Side-chain edits to a nanobody against a Shewanella indica Hpt domain

The site on this Hpt domain-containing protein from Shewanella indica is mostly helical, with valines and leucines lying beside lysines and glutamates. A binder has to cover the nonpolar side chains without stranding the neighboring charges away from water. Every structure and outcome here reflects a computational prediction of the interface, and none is a laboratory measurement.

Target sequence: MREQLLHELLNANEADLISLKSALKDGDEDKTKSIAHKIKGAAKIISATSIVKHCEQLEQAETLEEASVYLVTLSNSLEHLAGDIRSYLSSKKKEQMDFAI

Starting nanobody: QVQLVESGGGLVQAGGSLRLSCAASGSTFIIHFMGWYRQAPGKQREVVATSVIGLPEIYADSVKGRFTISRDNDKNTVDLQMNNLKPEDTADYYCRAMTLSPSGKLLDYWGQGTQVTVSS

Folding the sequences together gives this model.
Amino acid sequence: MREQLLHELLNANEADLISLKSALKDGDEDKTKSIAHKIKGAAKIISATSIVKHCEQLEQAETLEEASVYLVTLSNSLEHLAGDIRSYLSSKKKEQMDFAI
Amino acid sequence: QVQLVESGGGLVQAGGSLRLSCAASGSTFIIHFMGWYRQAPGKQREVVATSVIGLPEIYADSVKGRFTISRDNDKNTVDLQMNNLKPEDTADYYCRAMTLSPSGKLLDYWGQGTQVTVSS
């Protein structure tokens, strides 16, 4: 169950980041902030406090230029989180293989 | 502190070309946002082109197809190639760089500007 939720989070974050970059390119401030709010909600559930902070900065950005800087930082934080999640899932898969002997 | 040094401005005939260059010095890390802005006499400053790491370049509609922004992340430089220049491109051109401090504070730097004059 935890593993399935983590896979779903990886997929959602990847899709949301793509949509966020597209909204920013289009100059759509409302959509940009809406997507950041969605990512923040999911990050709160898993206590990813660094991502929550970066989403809040993006939501509070006064210009699209400022938002673009925060988006870079958010993207880096999401990549780091994805790496941590994949590492955890890989260690669980190894654990299951060891039991199968 | 980051310092922005612009070069390449000057006088050019309509239809001509110029290349502006901006170097950011004093930073030990990659600058997230670099861009070119311009301000014509009696008008508000406007964005011309922006380069953000990991994002597509953005151009003002009035310069699309004529101007090209390019960036060297190793040198923290940003150039603006301006082709098919028109009298309406006459303005002061400003380099801008934005980054985050280690504490997450937004740092926003502007160059002093370089004048571009396009004669008809």
């Amino acid at each position: 169950m935890r593993e399935q939720l983590l896979h779903e989070l990886l997929n959602a974050n990847e899709a949301d980041l793509i949509s966020l970059k597209s909204a920013l390119k289009d100059g759509d401030e409302d959509k940009t902030k809406s997507i950041a709010h969605k990512i923040k909600g999911a990050a709160k559930i898993i206590s990813a406090t660094s991502i929550v902070k970066h989403c809040e900065q993006l939501e509070q950005a006064e210009t699209l230029e400022e938002a673009s800087v925060y988006l870079v930082t958010l993207s880096n934080s999401l990549e780091h989180l994805a790496g941590d999640i994949r590492s955890y899932l890989s260690s669980k898969k190894k654990e299951q293989m060891d039991f199968a002997i | 502190q980051v310092q922005l040094v612009e070069s390449g401005g000057g006088l050019v005939q309509a239809g001509g070309s110029l290349r502006l260059s901006c170097a950011a010095s004093g930073s030990t890390f990659i600058i997230h946002f670099m861009g070119w802005y311009r301000q014509a006499p009696g008008k508000q400053r406007e964005v011309v082109a922006t380069s953000v790491i990991g994002l597509p370049e953005i151009y003002a509609d009035s310069v699309k197809g004529r101007f090209t922004i390019s960036r060297d992340n190793d040198k923290n430089t940003v150039d603006l190639q301006m082709n098919n220049l028109k009298p309406e491109d006459t303005a002061d051109y400003y380099c801008r760089a934005m980054t985050l401090s280690p504490s997450g504070k937004l740092l926003d730097y502007w160059g002093q500007g370089t004048q571009v004059t396009v004669s008809s």

Residues are numbered sequentially along each chain, not by an antibody scheme. Every edit is to the binder, and each mutant is compared with the working design, the best one up to that point.

The first mutant carries I58->V in CDR2, where the isoleucine only grazes target K25. The variant is predicted to bind about equally well, and the working design is unchanged. The shorter valine has no steady contact, which suggests that the original touch contributes little.

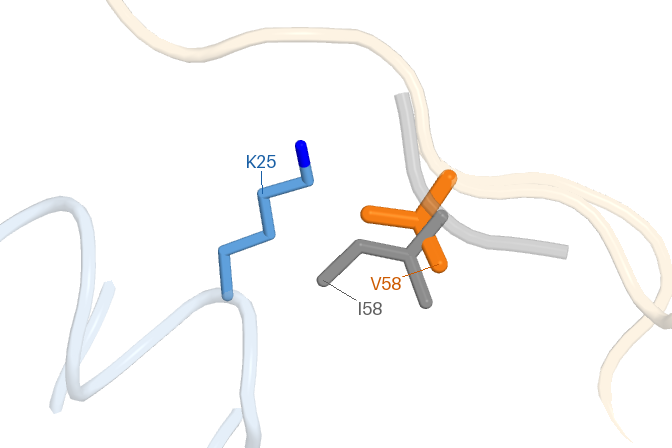
I58->V beside target K25, with the old side chain in gray, the new one in orange and target residues in blue. These views use one predicted model apiece and draw its polar contacts as dashes; only those that persist from model to model count as bonds in the text.

L106->W replaces a CDR3 leucine that rests against target E66 and V69. Adding this edit should make binding much weaker, and it is dropped. No reliable pose emerges, possibly because the indole ring cannot fit the space that leucine fills.

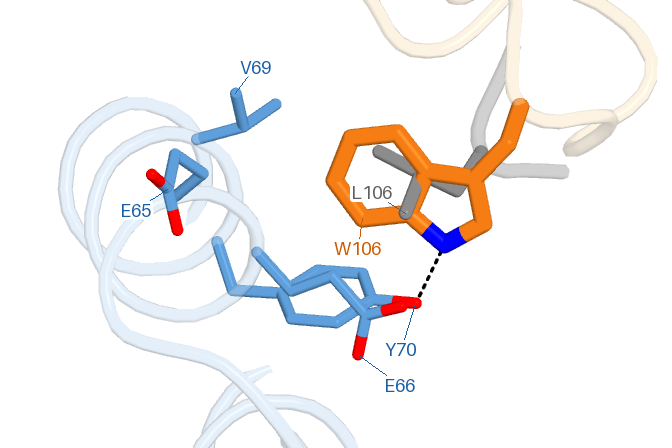
L106->W with target E65, E66, V69 and Y70.

H32->S alters a CDR1 histidine lying on target V69 and V72. Predicted binding goes up, and this mutant becomes the working design. Serine keeps both contacts, and binder I53 now also packs against target V72. A smaller side chain may let the loops settle closer to the helix.

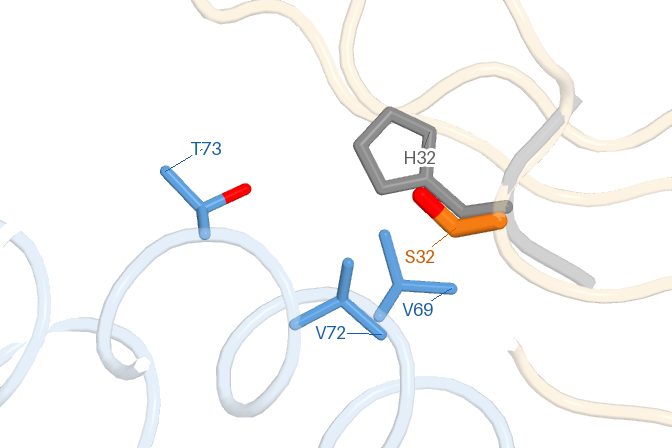
H32->S with target V69, V72 and T73.

The next mutant combines F33->L, L55->V, I58->R and S103->D. Beforehand, F33 in CDR1 lies against target E65, L55 in CDR2 covers target K21 and L71, I58 brushes target K25, and S103 in CDR3 has no steady partner. Incorporating the set is expected to boost affinity, and all four edits are carried forward. L33 retains target E65, V55 covers target K21 and L24, R58 reaches target L64, and D103 remains out of contact. The refitting of CDR2 could explain the gain, but no single edit can be credited.

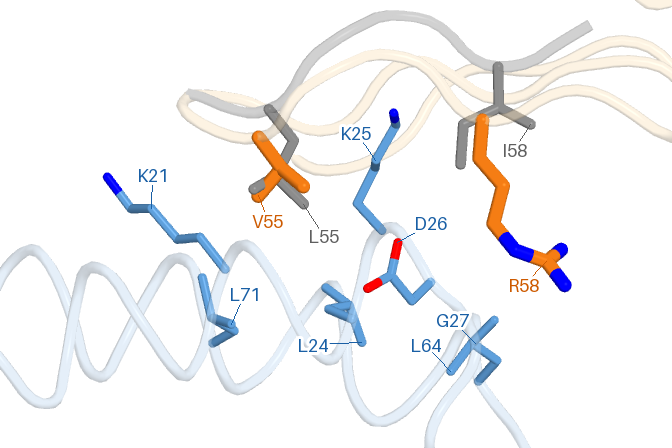
L55->V and I58->R with target K21, L24, K25, D26, G27, L64 and L71.

T99->I changes a CDR3 threonine that has only marginal contact with target V69. In the prediction this variant binds far worse, so T99 stays. Isoleucine finds no steady partner. Binder Y37 gains packing on target E65 and V55 shifts from target L24 to L71, while binder S32 and I53 both lose target V72. The larger, nonpolar side chain seems to disturb the seating of the other loops.

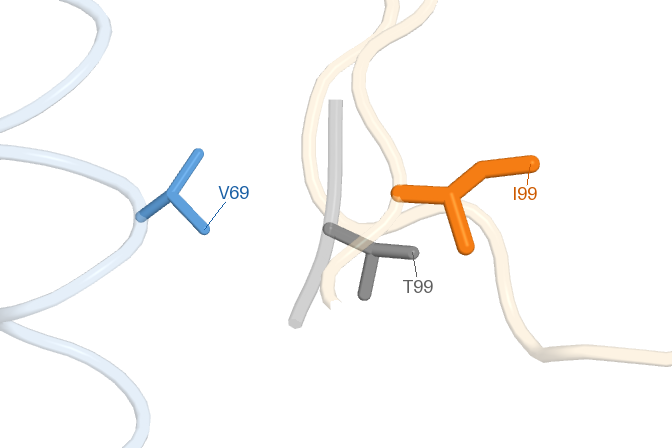
T99->I with target V69.

S32->T adds a methyl group to the serine that sits on target V69 and V72. The edit should weaken binding and is not kept. Threonine touches both valines, but binder I53 loses target V72 and binder L100 loses target T73. Even this little extra bulk may hold the neighboring loops away.

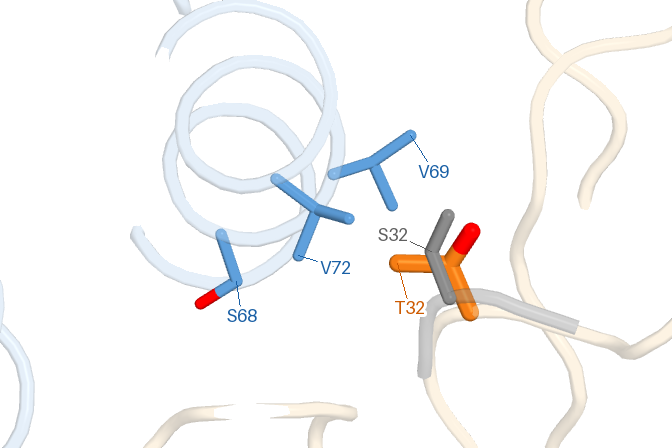
S32->T with target S68, V69 and V72.

P56->W replaces a CDR2 proline that leans on target K25. Computed binding stays about level, and the working design stands. Tryptophan spreads over target L24, K25, L64 and S68, but binder V55 trades target L24 for L71 and binder R58 loses target L64. The ring appears largely to take over surface that its neighbors already cover.

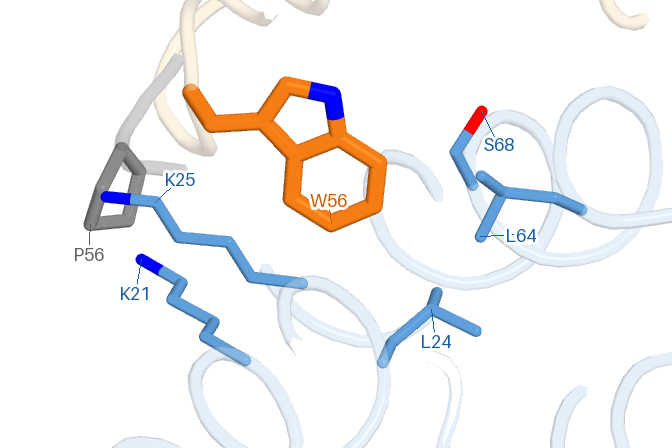
P56->W with target K21, L24, K25, L64 and S68.

L33->S, P56->I, T99->S and L106->Y come together in one mutant. The original residues meet target E65, K25, V69 (faintly) and the E66/V69 pair, respectively. Incorporating these edits is predicted to reduce affinity sharply, and none is retained. The complex has no dependable pose. An aromatic ring at binder position 106 is a suspect, given the tryptophan result, but the other edits could also be responsible.

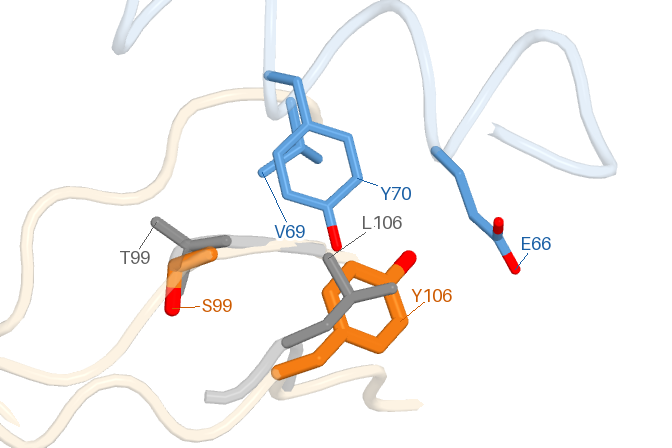
L106->Y and T99->S, laid onto the working design's pose, with target E66, V69 and Y70.

Another mutant joins V55->Q, P56->E, R58->E and T99->F. In the working design, V55 covers target K21 and L24, P56 meets target K25, R58 meets target L64, and T99 skims target V69. The variant is modelled as binding far worse and is discarded. The nanobody docks differently, with Q55 grazing target H54 and T73, E58 against target H80, and E56 and F99 without steady partners. Making CDR2 polar and acidic may spoil its fit to the target leucines, although the effect of F99 cannot be separated out.

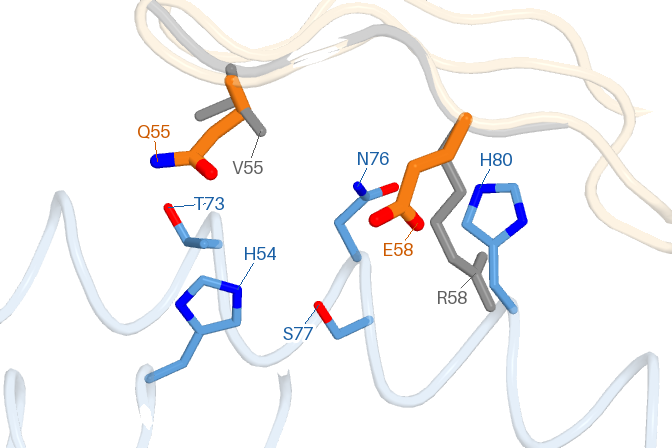
R58->E and V55->Q, with the two binders overlaid, near target H54, T73, N76, S77 and H80.

M98->R replaces the CDR3 methionine that spans target E65, E66 and V69. Adding it should make binding much weaker, so methionine is kept. No convincing pose is found. Although two target glutamates are close by, the position probably needs a flexible, nonpolar chain against their carbon stems and the valine, where a bulky charged group would be hard to bury.

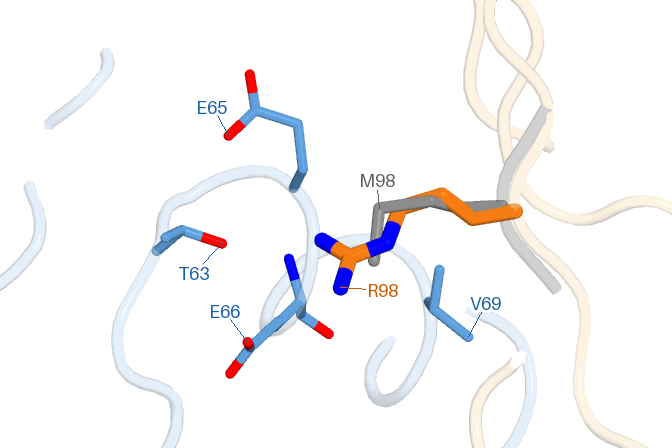
M98->R, laid onto the working design's pose, with target T63, E65, E66 and V69.

S32->H returns histidine to the spot where serine contacts target V69 and V72. Predicted binding goes down, and serine stays. Histidine reaches both valines, but binder V55 loses target L24 and binder R58 loses target L64. The extra size in CDR1 again seems to be paid for elsewhere in the interface.

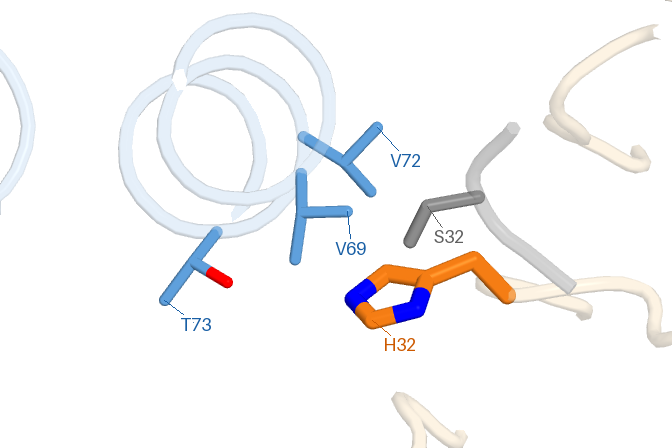
S32->H with target V69, V72 and T73.

P56->G removes the proline ring that rests on target K25. Incorporating it is expected to raise affinity, and the mutant becomes the working design. Glycine has no steady contact, but binder R58 now packs along target K25, while binder I53 loses its packing on target V72. Glycine may give the loop the room and backbone freedom to bring the arginine into place.

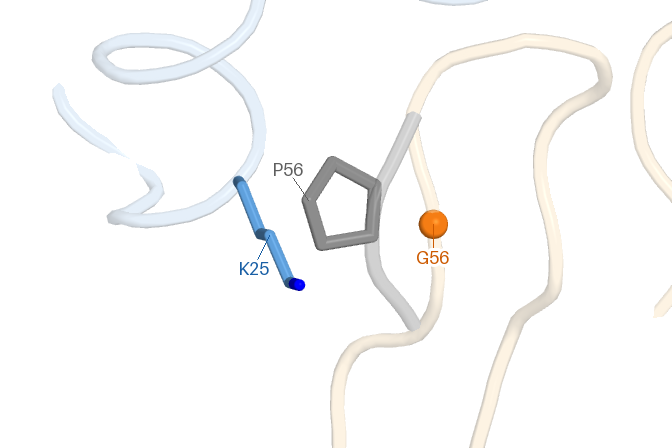
P56->G with target K25.

S32->L puts a larger, nonpolar residue in place of the serine on target V69 and V72. This variant is predicted to bind far worse and is set aside. Leucine holds both valines, yet binder V55 slips from target K21 and L24 to L71, and binder R58 loses target L64. As with threonine and histidine, the likely cause is bulk that shifts the rest of the binder.

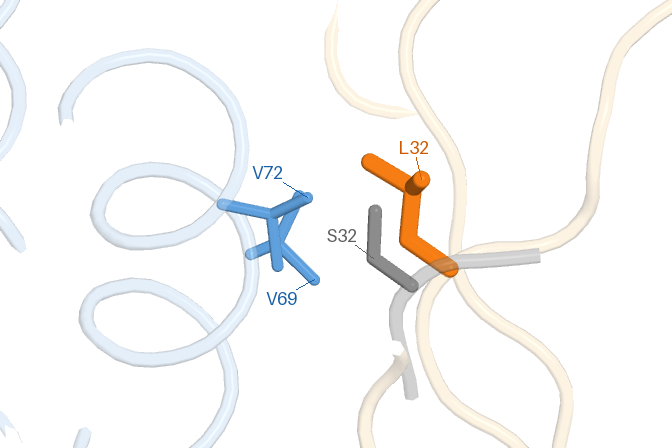
S32->L with target V69 and V72.

S32->A, I53->L, V55->E and T99->N are tested together. S32 starts on target V69 and V72 and V55 on target K21 and L24, while I53 in CDR2 and T99 lightly touch target V72 and V69, respectively. Adding the group should weaken binding greatly, and it is not adopted. The pose changes: A32 keeps only target V72, E55 lies on target T73, and L53 and N99 have no steady contact. Both mutants with a polar residue at binder position 55 dock differently, but neither isolates that edit.

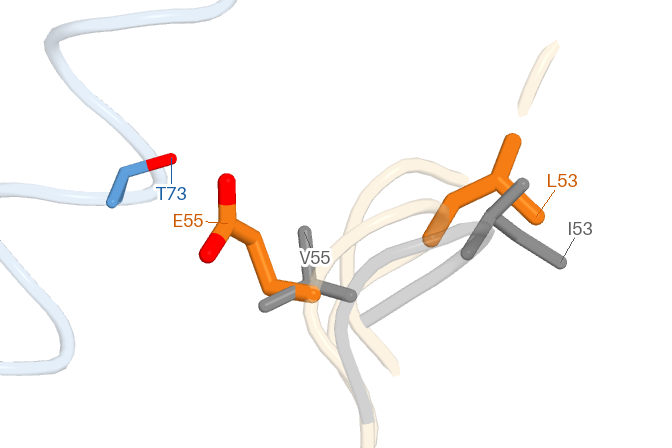
V55->E and I53->L, with the two binders overlaid, near target T73.

G54->R adds a side chain to a CDR2 glycine whose backbone hydrogen-bonds to target K21. Computed binding falls, and glycine is retained. Arginine keeps that bond and adds a hydrogen bond to target N76 and a salt bridge to target E79, and binder I53 regains target V72. These contacts do not explain the loss. Backbone strain or the cost of immobilizing a long side chain may outweigh them.

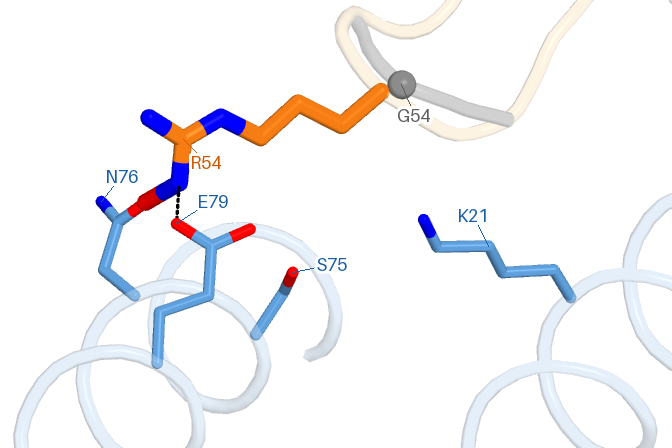
G54->R with target K21, S75, N76 and E79.

T99->S trims the threonine that just reaches target V69. The edit is not expected to alter affinity appreciably, and the working design keeps T99. Serine makes the same light contact, binder V55 gains target K25, and binder R96 loses its packing on target E65. A small hydroxyl-bearing residue appears sufficient here, so T99->S alone is unlikely to account for the earlier loss in combination.

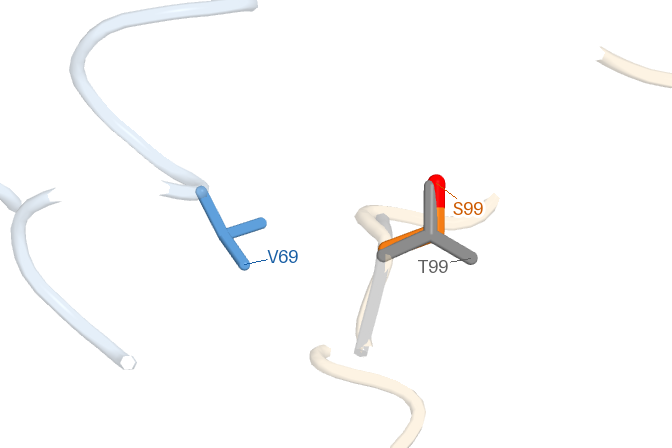
T99->S with target V69.

The best design overall carries H32->S, F33->L, L55->V, P56->G, I58->R and S103->D. It is predicted to bind far better than the starting nanobody, with a confidently modelled interface.

Final sequence: QVQLVESGGGLVQAGGSLRLSCAASGSTFIISLMGWYRQAPGKQREVVATSVIGVGERYADSVKGRFTISRDNDKNTVDLQMNNLKPEDTADYYCRAMTLSPDGKLLDYWGQGTQVTVSS

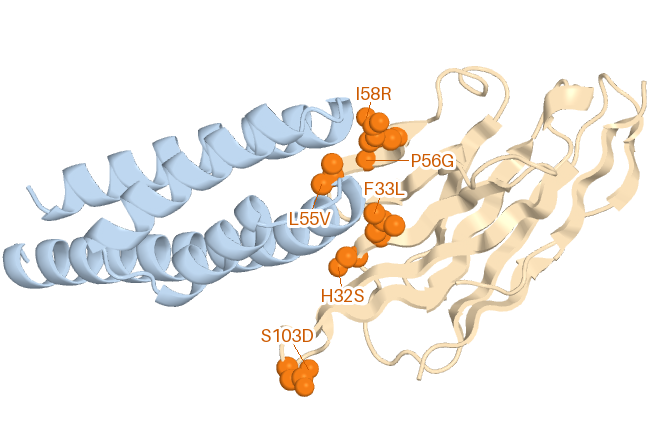
The final complex, with the target in pale blue, the binder in pale orange and the side chains that differ from the start as orange spheres.

For this target, the predictions favor a close, nonpolar fit around target V69, supplied by binder M98, L100 and L106, with L100 extending to target Y70 and T73. Target E65 is met by packing from binder L33, a hydrogen bond from framework Y37 and a salt bridge from R96. Over target V69 and V72, binder position 32 does best with a small serine, and position 99 accepts threonine or serine. In CDR2, the favored arrangement has V52 on target S68, V55 on target K21 and L24, and glycines at 54 and 56. Binder R58 then lies along target K25 and L64 and hydrogen-bonds to the backbone of target K25 and D26.

The predictions disfavor larger side chains at binder position 32, tryptophan at 106, isoleucine at 99 and arginine at 54 or 98. Polar residues at 55 and acidic ones in CDR2 are doubtful, though they appear only in combinations. Added contacts alone bring no predicted gain in these mutants, whereas two edits that shrink a side chain each improve the design.